# Nanobody variants against a Lactococcus bacteriocin immunity protein

Target, the bacteriocin immunity protein: MEKFAISNDQEFLEILYNYALNPNIKDRERKIVQLGRKELENKVYSLSVVNRMVASFQREAISSRLSKDTSVLYNSLKDYITRIAS

Starting nanobody, numbered sequentially along the chain: QVQLVESGGGLVQTGDSLRLSCAASGRTSSVFAMGWFRQAPGKERELVAAIGEFGSLTYYADFAKGRFTISRDNAKNMLYLRMSSLKPEDTAVYYCAAARFWSNVDDPEYYDYWGQGTQVTVSS

A model of the two together, with the target as the first chain:
Amino acid sequence: MEKFAISNDQEFLEILYNYALNPNIKDRERKIVQLGRKELENKVYSLSVVNRMVASFQREAISSRLSKDTSVLYNSLKDYITRIAS
Amino acid sequence: QVQLVESGGGLVQTGDSLRLSCAASGRTSSVFAMGWFRQAPGKERELVAAIGEFGSLTYYADFAKGRFTISRDNAKNMLYLRMSSLKPEDTAVYYCAAARFWSNVDDPEYYDYWGQGTQVTVSS
Repeated sequence: MEKFAISNDQEFLEILYNYALNPNIKDRERKIVQLGRKELENKVYSLSVVNRMVASFQREAISSRLSKDTSVLYNSLKDYITRIAS
Repeated sequence: QVQLVESGGGLVQTGDSLRLSCAASGRTSSVFAMGWFRQAPGKERELVAAIGEFGSLTYYADFAKGRFTISRDNAKNMLYLRMSSLKPEDTAVYYCAAARFWSNVDDPEYYDYWGQGTQVTVSS
């Protein structure tokens, strides 16, 4: 599976809650997810949150491969940016 | 710790509709993703559709798009698959499955709980 469609911020928040508990992601990836979740809870603009998360995952991918599960999330967030920006 | 029981399979004709049901029981609060898989003789188990906890996050296999609809009733702990425009190639055992996480929902290895399956046979 390459990616999934995120339709709105409610789904985005749910996915982040779920990913934060996923044992198959790396600790550094979990911290990125946890921060994004907290920012959404504090009403930070979702486009800002998604852009920051994508940048953080890109930085991690330079130093080491993203976990399989995080790769799917990363691709889905890039797609979500396109939807929010249009 | 989650039990899944499918029902609604049977023998139908090409073009018919059929609704599969899956009753979930046990520690269902830990389940985020539910899905329908199918396996025809001599083939690998493949995803039909998956649905997230709130019912709006969905994923469909290409062959299911436009013909099949997954839905979920959390109050009753039920998962449904409405199949329409059935073809002989839809003949398979259909399995209900549940997972704690939404990630690679098309991969059977991501599902922790499985039903025993229900046979769907579509005659020409």

All structures and binding changes here are computed predictions, unconfirmed by measurement.

## E53R

Q: Is E53R likely to gain or lose affinity for the target?

A: It is predicted to gain, and becomes the baseline. Neither Glu53 nor Arg53, in the binder's CDR2, touches the target steadily, so contacts do not explain this. A positive charge may better suit the target's acidic Glu11 and Glu14, which this loop faces.

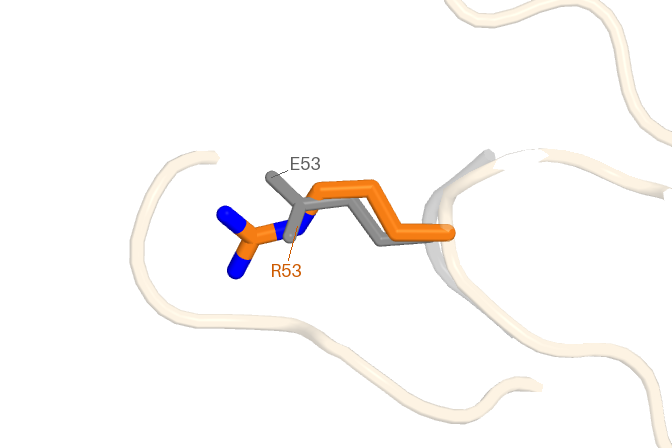
E53R, with the old side chain gray and the new orange; target residues, blue in close-ups, are too distant to appear here. These views use one predicted model apiece and draw its polar contacts as dashes; the text follows the consensus of the predictions, so the two can differ.

## N104D and D106I

Q: Do N104D and D106I strengthen the binder's hold?

A: No, predicted binding weakens. In CDR3, Asn104 packs against target Lys68 and hydrogen-bonds to Asp69, while Asp106 bonds to the backbone of target Met1. Afterward, Asp104 rests on Met1, Ile106 only grazes target Glu2, and the pose shifts, breaking CDR2's bonds to target Glu11. Repulsion from Asp69 may contribute, but neither change is isolated.

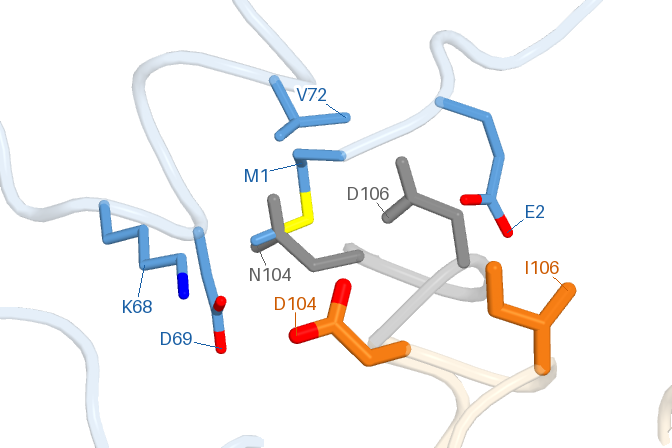
N104D and D106I with target Met1, Glu2, Lys68, Asp69 and Val72.

## V31I

Q: Should I prioritize V31I when choosing binders to make?

A: There is no particular reason to; predicted binding is about unchanged, so the baseline keeps Val31. Neither side chain at this CDR1 position makes steady target contact.

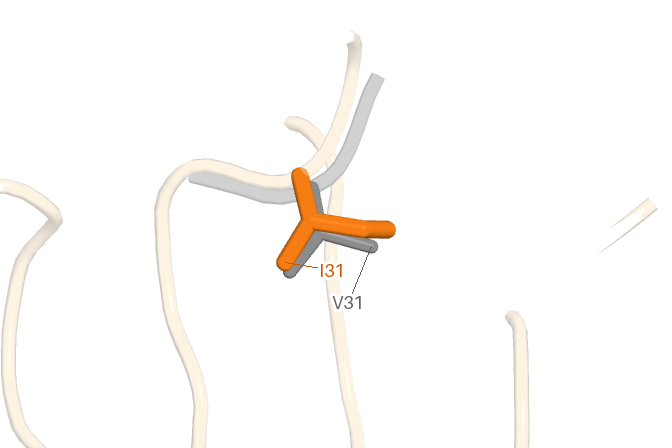
V31I, with no target residue close enough to draw.

## L57E and F101Y

Q: Is affinity likely to rise or fall with L57E and F101Y?

A: It is predicted to fall sharply, and no reliable pose emerges. In the baseline, binder Leu57 packs against target Phe4, Glu11 and Ile15, and binder Phe101 against target Leu21, Asn22 and Pro23. Glutamate would bring charge to a greasy patch beside another acid, and tyrosine adds a hydroxyl to accommodate. Either could be responsible.

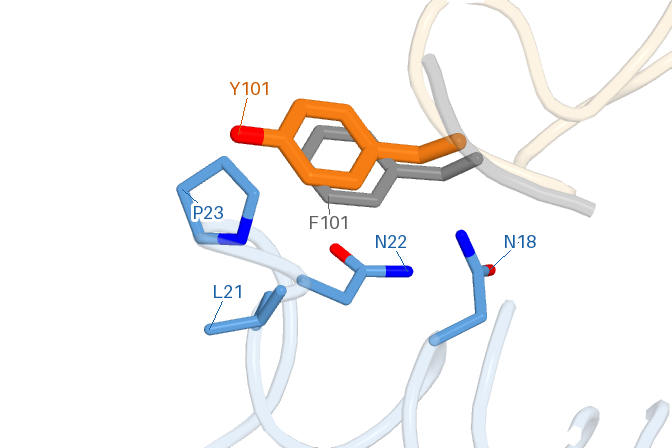
F101Y with target Asn18, Leu21, Asn22 and Pro23.

## F32S

Q: Does F32S tighten binding?

A: No, modelled binding is much weaker. CDR1's Phe32 packs against target Asn18. Ser32 hydrogen-bonds to it instead, but binder Arg100 loses its backbone bond to Asn18, and CDR2 loses its bonds to target Glu11. A small polar group apparently cannot replace the ring's packing.

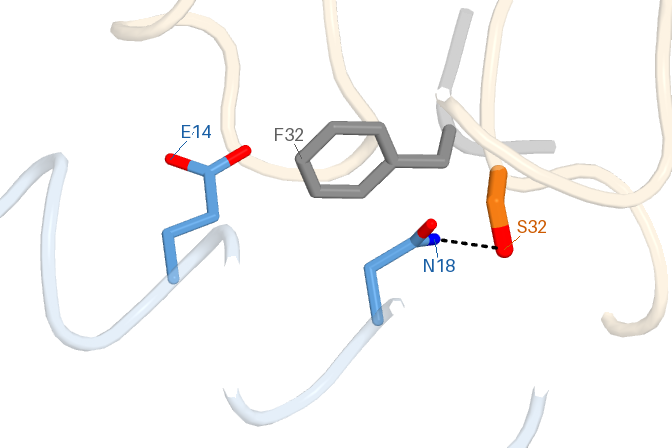
F32S with target Glu14 and Asn18.

## F101N

Q: Does F101N deserve priority?

A: No, predicted binding drops steeply. Where Phe101 covers target Leu21, Asn22 and Pro23, Asn101 only brushes that region and leaves Leu21. The binder's hydrogen bonds to target Tyr19 and Glu11 also disappear. This patch seems to need a broad nonpolar face.

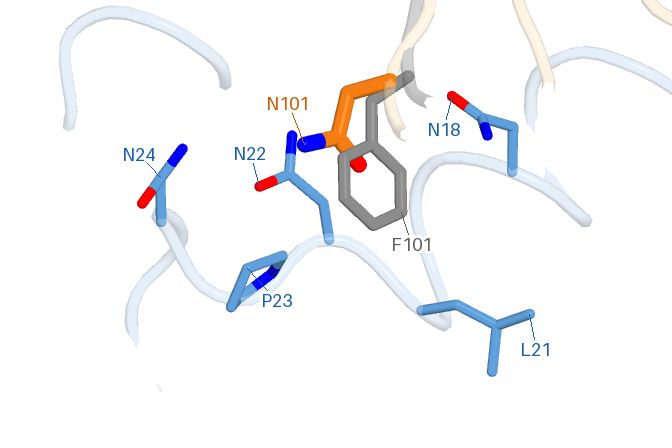
F101N with target Asn18, Leu21, Asn22, Pro23 and Asn24.

## F101D and N104L

Q: Are F101D and N104L likely to gain or lose affinity?

A: A large loss is predicted, with no dependable pose. Aspartate replaces the ring lying on target Leu21 and Pro23, and leucine's side chain cannot reproduce Asn104's hydrogen bond to target Asp69. Both could plausibly hurt.

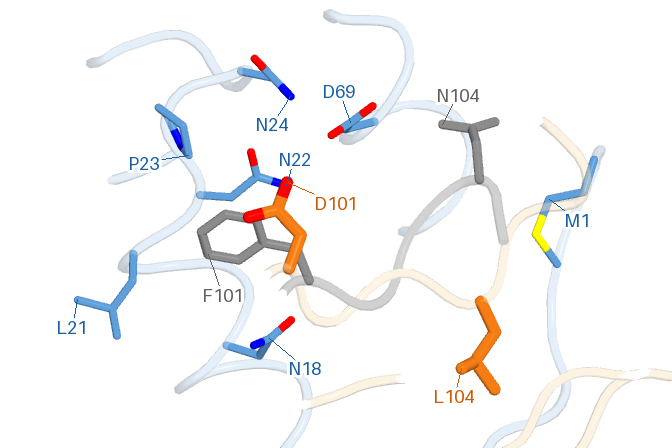
F101D and N104L laid onto the baseline pose, with target Met1, Asn18, Leu21 to Asn24, and Asp69.

## S56V

Q: Does S56V strengthen the hold on the target?

A: No, predicted binding is far weaker, and the binder cannot be placed confidently. CDR2's Ser56 hydrogen-bonds to target Glu11. Valine lacks the hydroxyl and adds branched bulk, which suggests that a small donor belongs here.

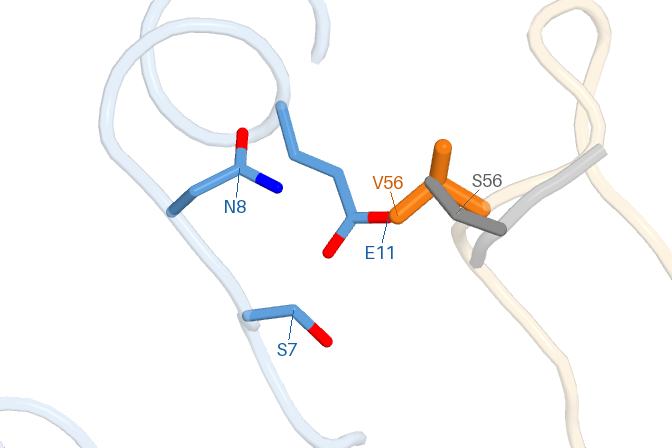
S56V laid onto the baseline pose, with target Ser7, Asn8 and Glu11.

## W102F

Q: Should I prioritize W102F?

A: No, computed binding falls sharply. Like Trp102, CDR3's Phe102 packs against target Phe4 and keeps a backbone bond to target Asn18, so local contacts do not explain the loss. However, binder Ser56 and Leu57 release target Glu11. The larger ring may help seat the whole binder.

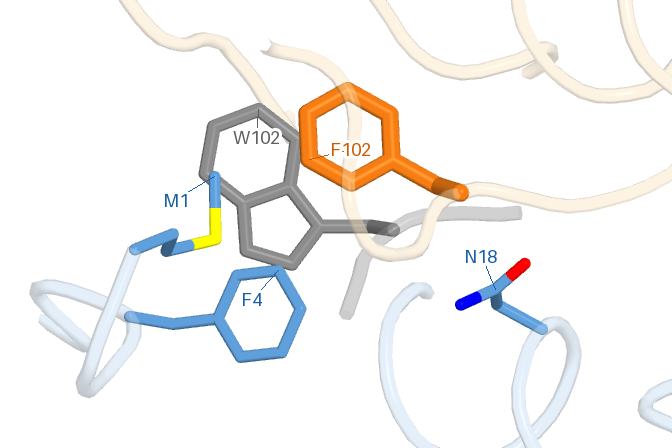
W102F with target Met1, Phe4 and Asn18.

## V105Y

Q: Is V105Y likely to raise or lower affinity?

A: It is predicted to lower it greatly. CDR3's Val105 packs against target Met1, and Tyr105 also reaches target Phe4. Yet binder Tyr59 loses Met1, and CDR2's bonds to target Glu11 break. The added bulk probably displaces its neighbors.

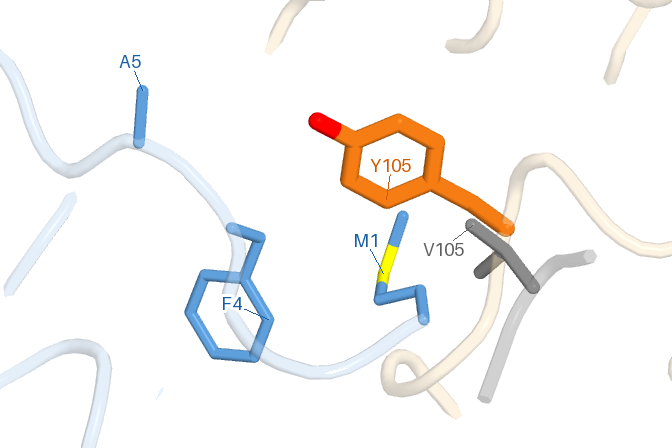
V105Y with target Met1, Phe4 and Ala5.

## F54Y and L57I

Q: Do F54Y and L57I improve the binder's grip?

A: No, predicted binding weakens greatly. Tyr54 packs against target Glu14 as Phe54 does. Ile57 keeps leucine's packing on target Phe4, Glu11 and Ile15, but loses the backbone bond to Glu11. That bond may matter, though the two CDR2 changes cannot be separated.

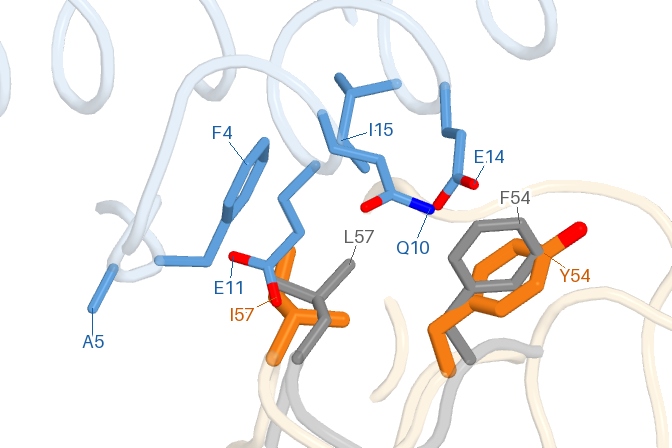
F54Y and L57I with target Phe4, Ala5, Gln10, Glu11, Glu14 and Ile15.

## V31I and F54L

Q: Should I prioritize V31I with F54L?

A: Yes, predicted binding rises, and both changes join the baseline. Ile31 still makes no steady contact. Leu54 keeps phenylalanine's packing on target Glu14 and adds target Gln10, while binder Phe32 also reaches Glu14. Since V31I alone makes little difference, F54L is the likelier cause, perhaps because an aliphatic side chain fits this helix better.

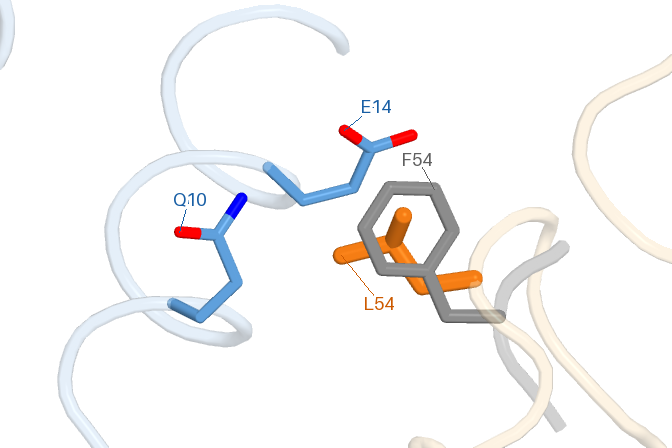
F54L with target Gln10 and Glu14.

## S103N

Q: Is S103N likely to gain or lose affinity?

A: It is predicted to lose a great deal. CDR3's Ser103 hydrogen-bonds to target Tyr19 and packs against Asp69. Asn103 bonds to target Asn22 and Asp69 but merely packs against Tyr19. The new bonds seem not to compensate, perhaps because space is tight.

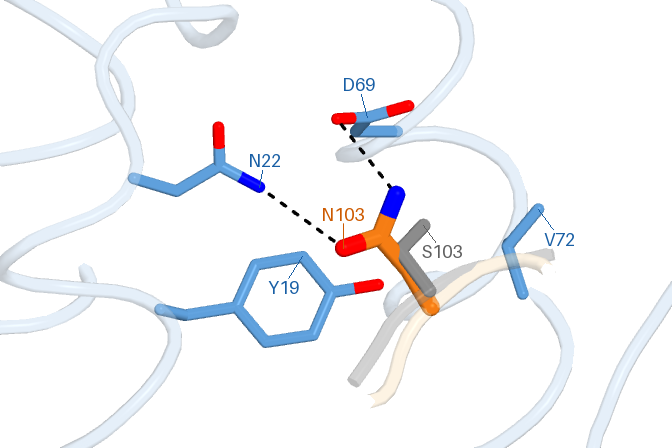
S103N with target Tyr19, Asn22, Asp69 and Val72.

## L54I and Y59F

Q: Do L54I and Y59F strengthen binding?

A: Yes, predicted binding strengthens, and both enter the baseline. Ile54 adds target Glu11 to leucine's contacts with Gln10 and Glu14. CDR2's Phe59 packs against target Met1 as Tyr59 does, so the hydroxyl appears dispensable. Broader packing at position 54 could explain the gain, but neither change is tested alone.

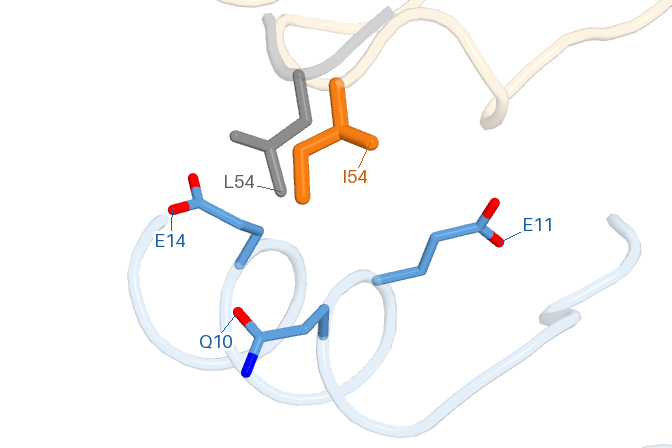
L54I with target Gln10, Glu11 and Glu14.

## F32G and F101M

Q: Do F32G and F101M deserve priority?

A: No, predicted binding falls sharply, with no trustworthy pose. Glycine removes the ring lying on target Glu14 and Asn18. Methionine stays nonpolar but lacks Phe101's flat face against target Leu21, Asn22 and Pro23. Either loss could unseat the binder.

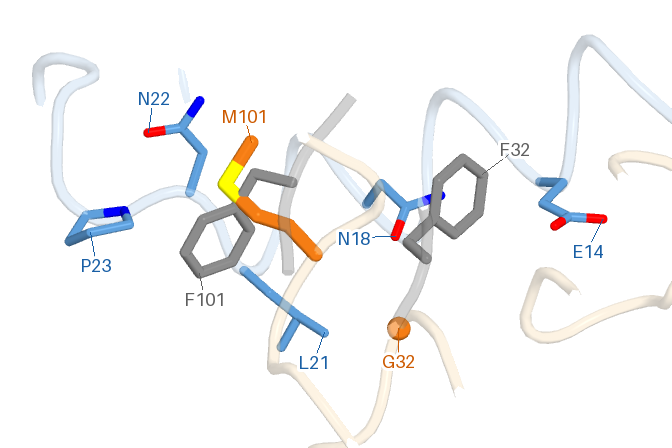
F32G and F101M with target Glu14, Asn18, Leu21, Asn22 and Pro23.

## S103Y

Q: Is affinity likely to rise or fall with S103Y?

A: A steep fall is predicted, and no convincing pose forms. In this baseline, Ser103 hydrogen-bonds to both target Tyr19 and Asp69. Tyrosine carries its hydroxyl on a long ring, so, like asparagine, it is probably too large.

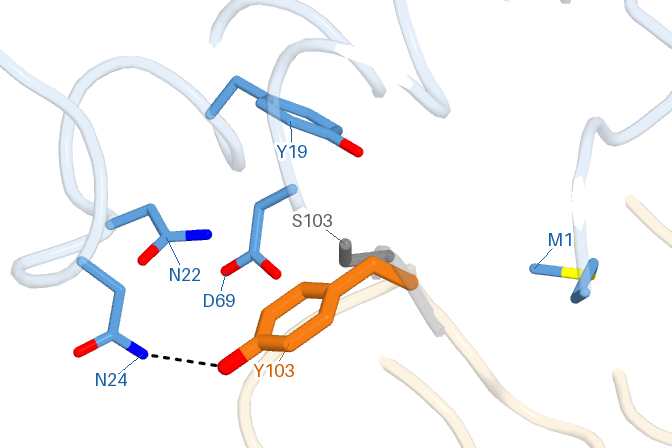
S103Y with target Met1, Tyr19, Asn22, Asn24 and Asp69.

## What this target wants

The best design carries V31I, E53R, F54I and Y59F. It has a confident modelled interface and is predicted to bind far better than the starting nanobody.

Final sequence: QVQLVESGGGLVQTGDSLRLSCAASGRTSSIFAMGWFRQAPGKERELVAAIGRIGSLTFYADFAKGRFTISRDNAKNMLYLRMSSLKPEDTAVYYCAAARFWSNVDDPEYYDYWGQGTQVTVSS

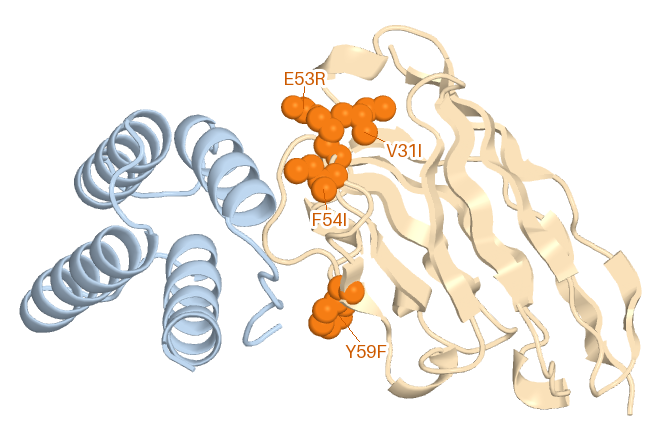
The final complex, with the target pale blue, the binder pale orange and the changed side chains as orange spheres.

Along the target's Gln10 to Asn18 helix, the predictions favor a branched aliphatic residue at binder position 54, a ring at 32, and arginine at 53, which forms a salt bridge with target Glu14 in the final model. They favor keeping Ser56 and Leu57, whose hydrogen bonds to target Glu11 vanish in many weaker variants.

In CDR3, they favor Phe101 on target Leu21 to Pro23, Trp102 on target Phe4, and a small Ser103 bonding to target Tyr19 and Asp69. A compact Val105 sits on target Met1, which binder Phe59 also touches. Binder Asn104 and Tyr110 hydrogen-bond to target Asp69, and binder Asp107 pairs with target Lys68, though none is varied alone.

The predictions disfavor shrinking the rings at binder positions 32, 101 and 102, enlarging 103 or 105, and removing the hydroxyl at 56. An added contact is no assurance of better predicted binding when it displaces existing ones.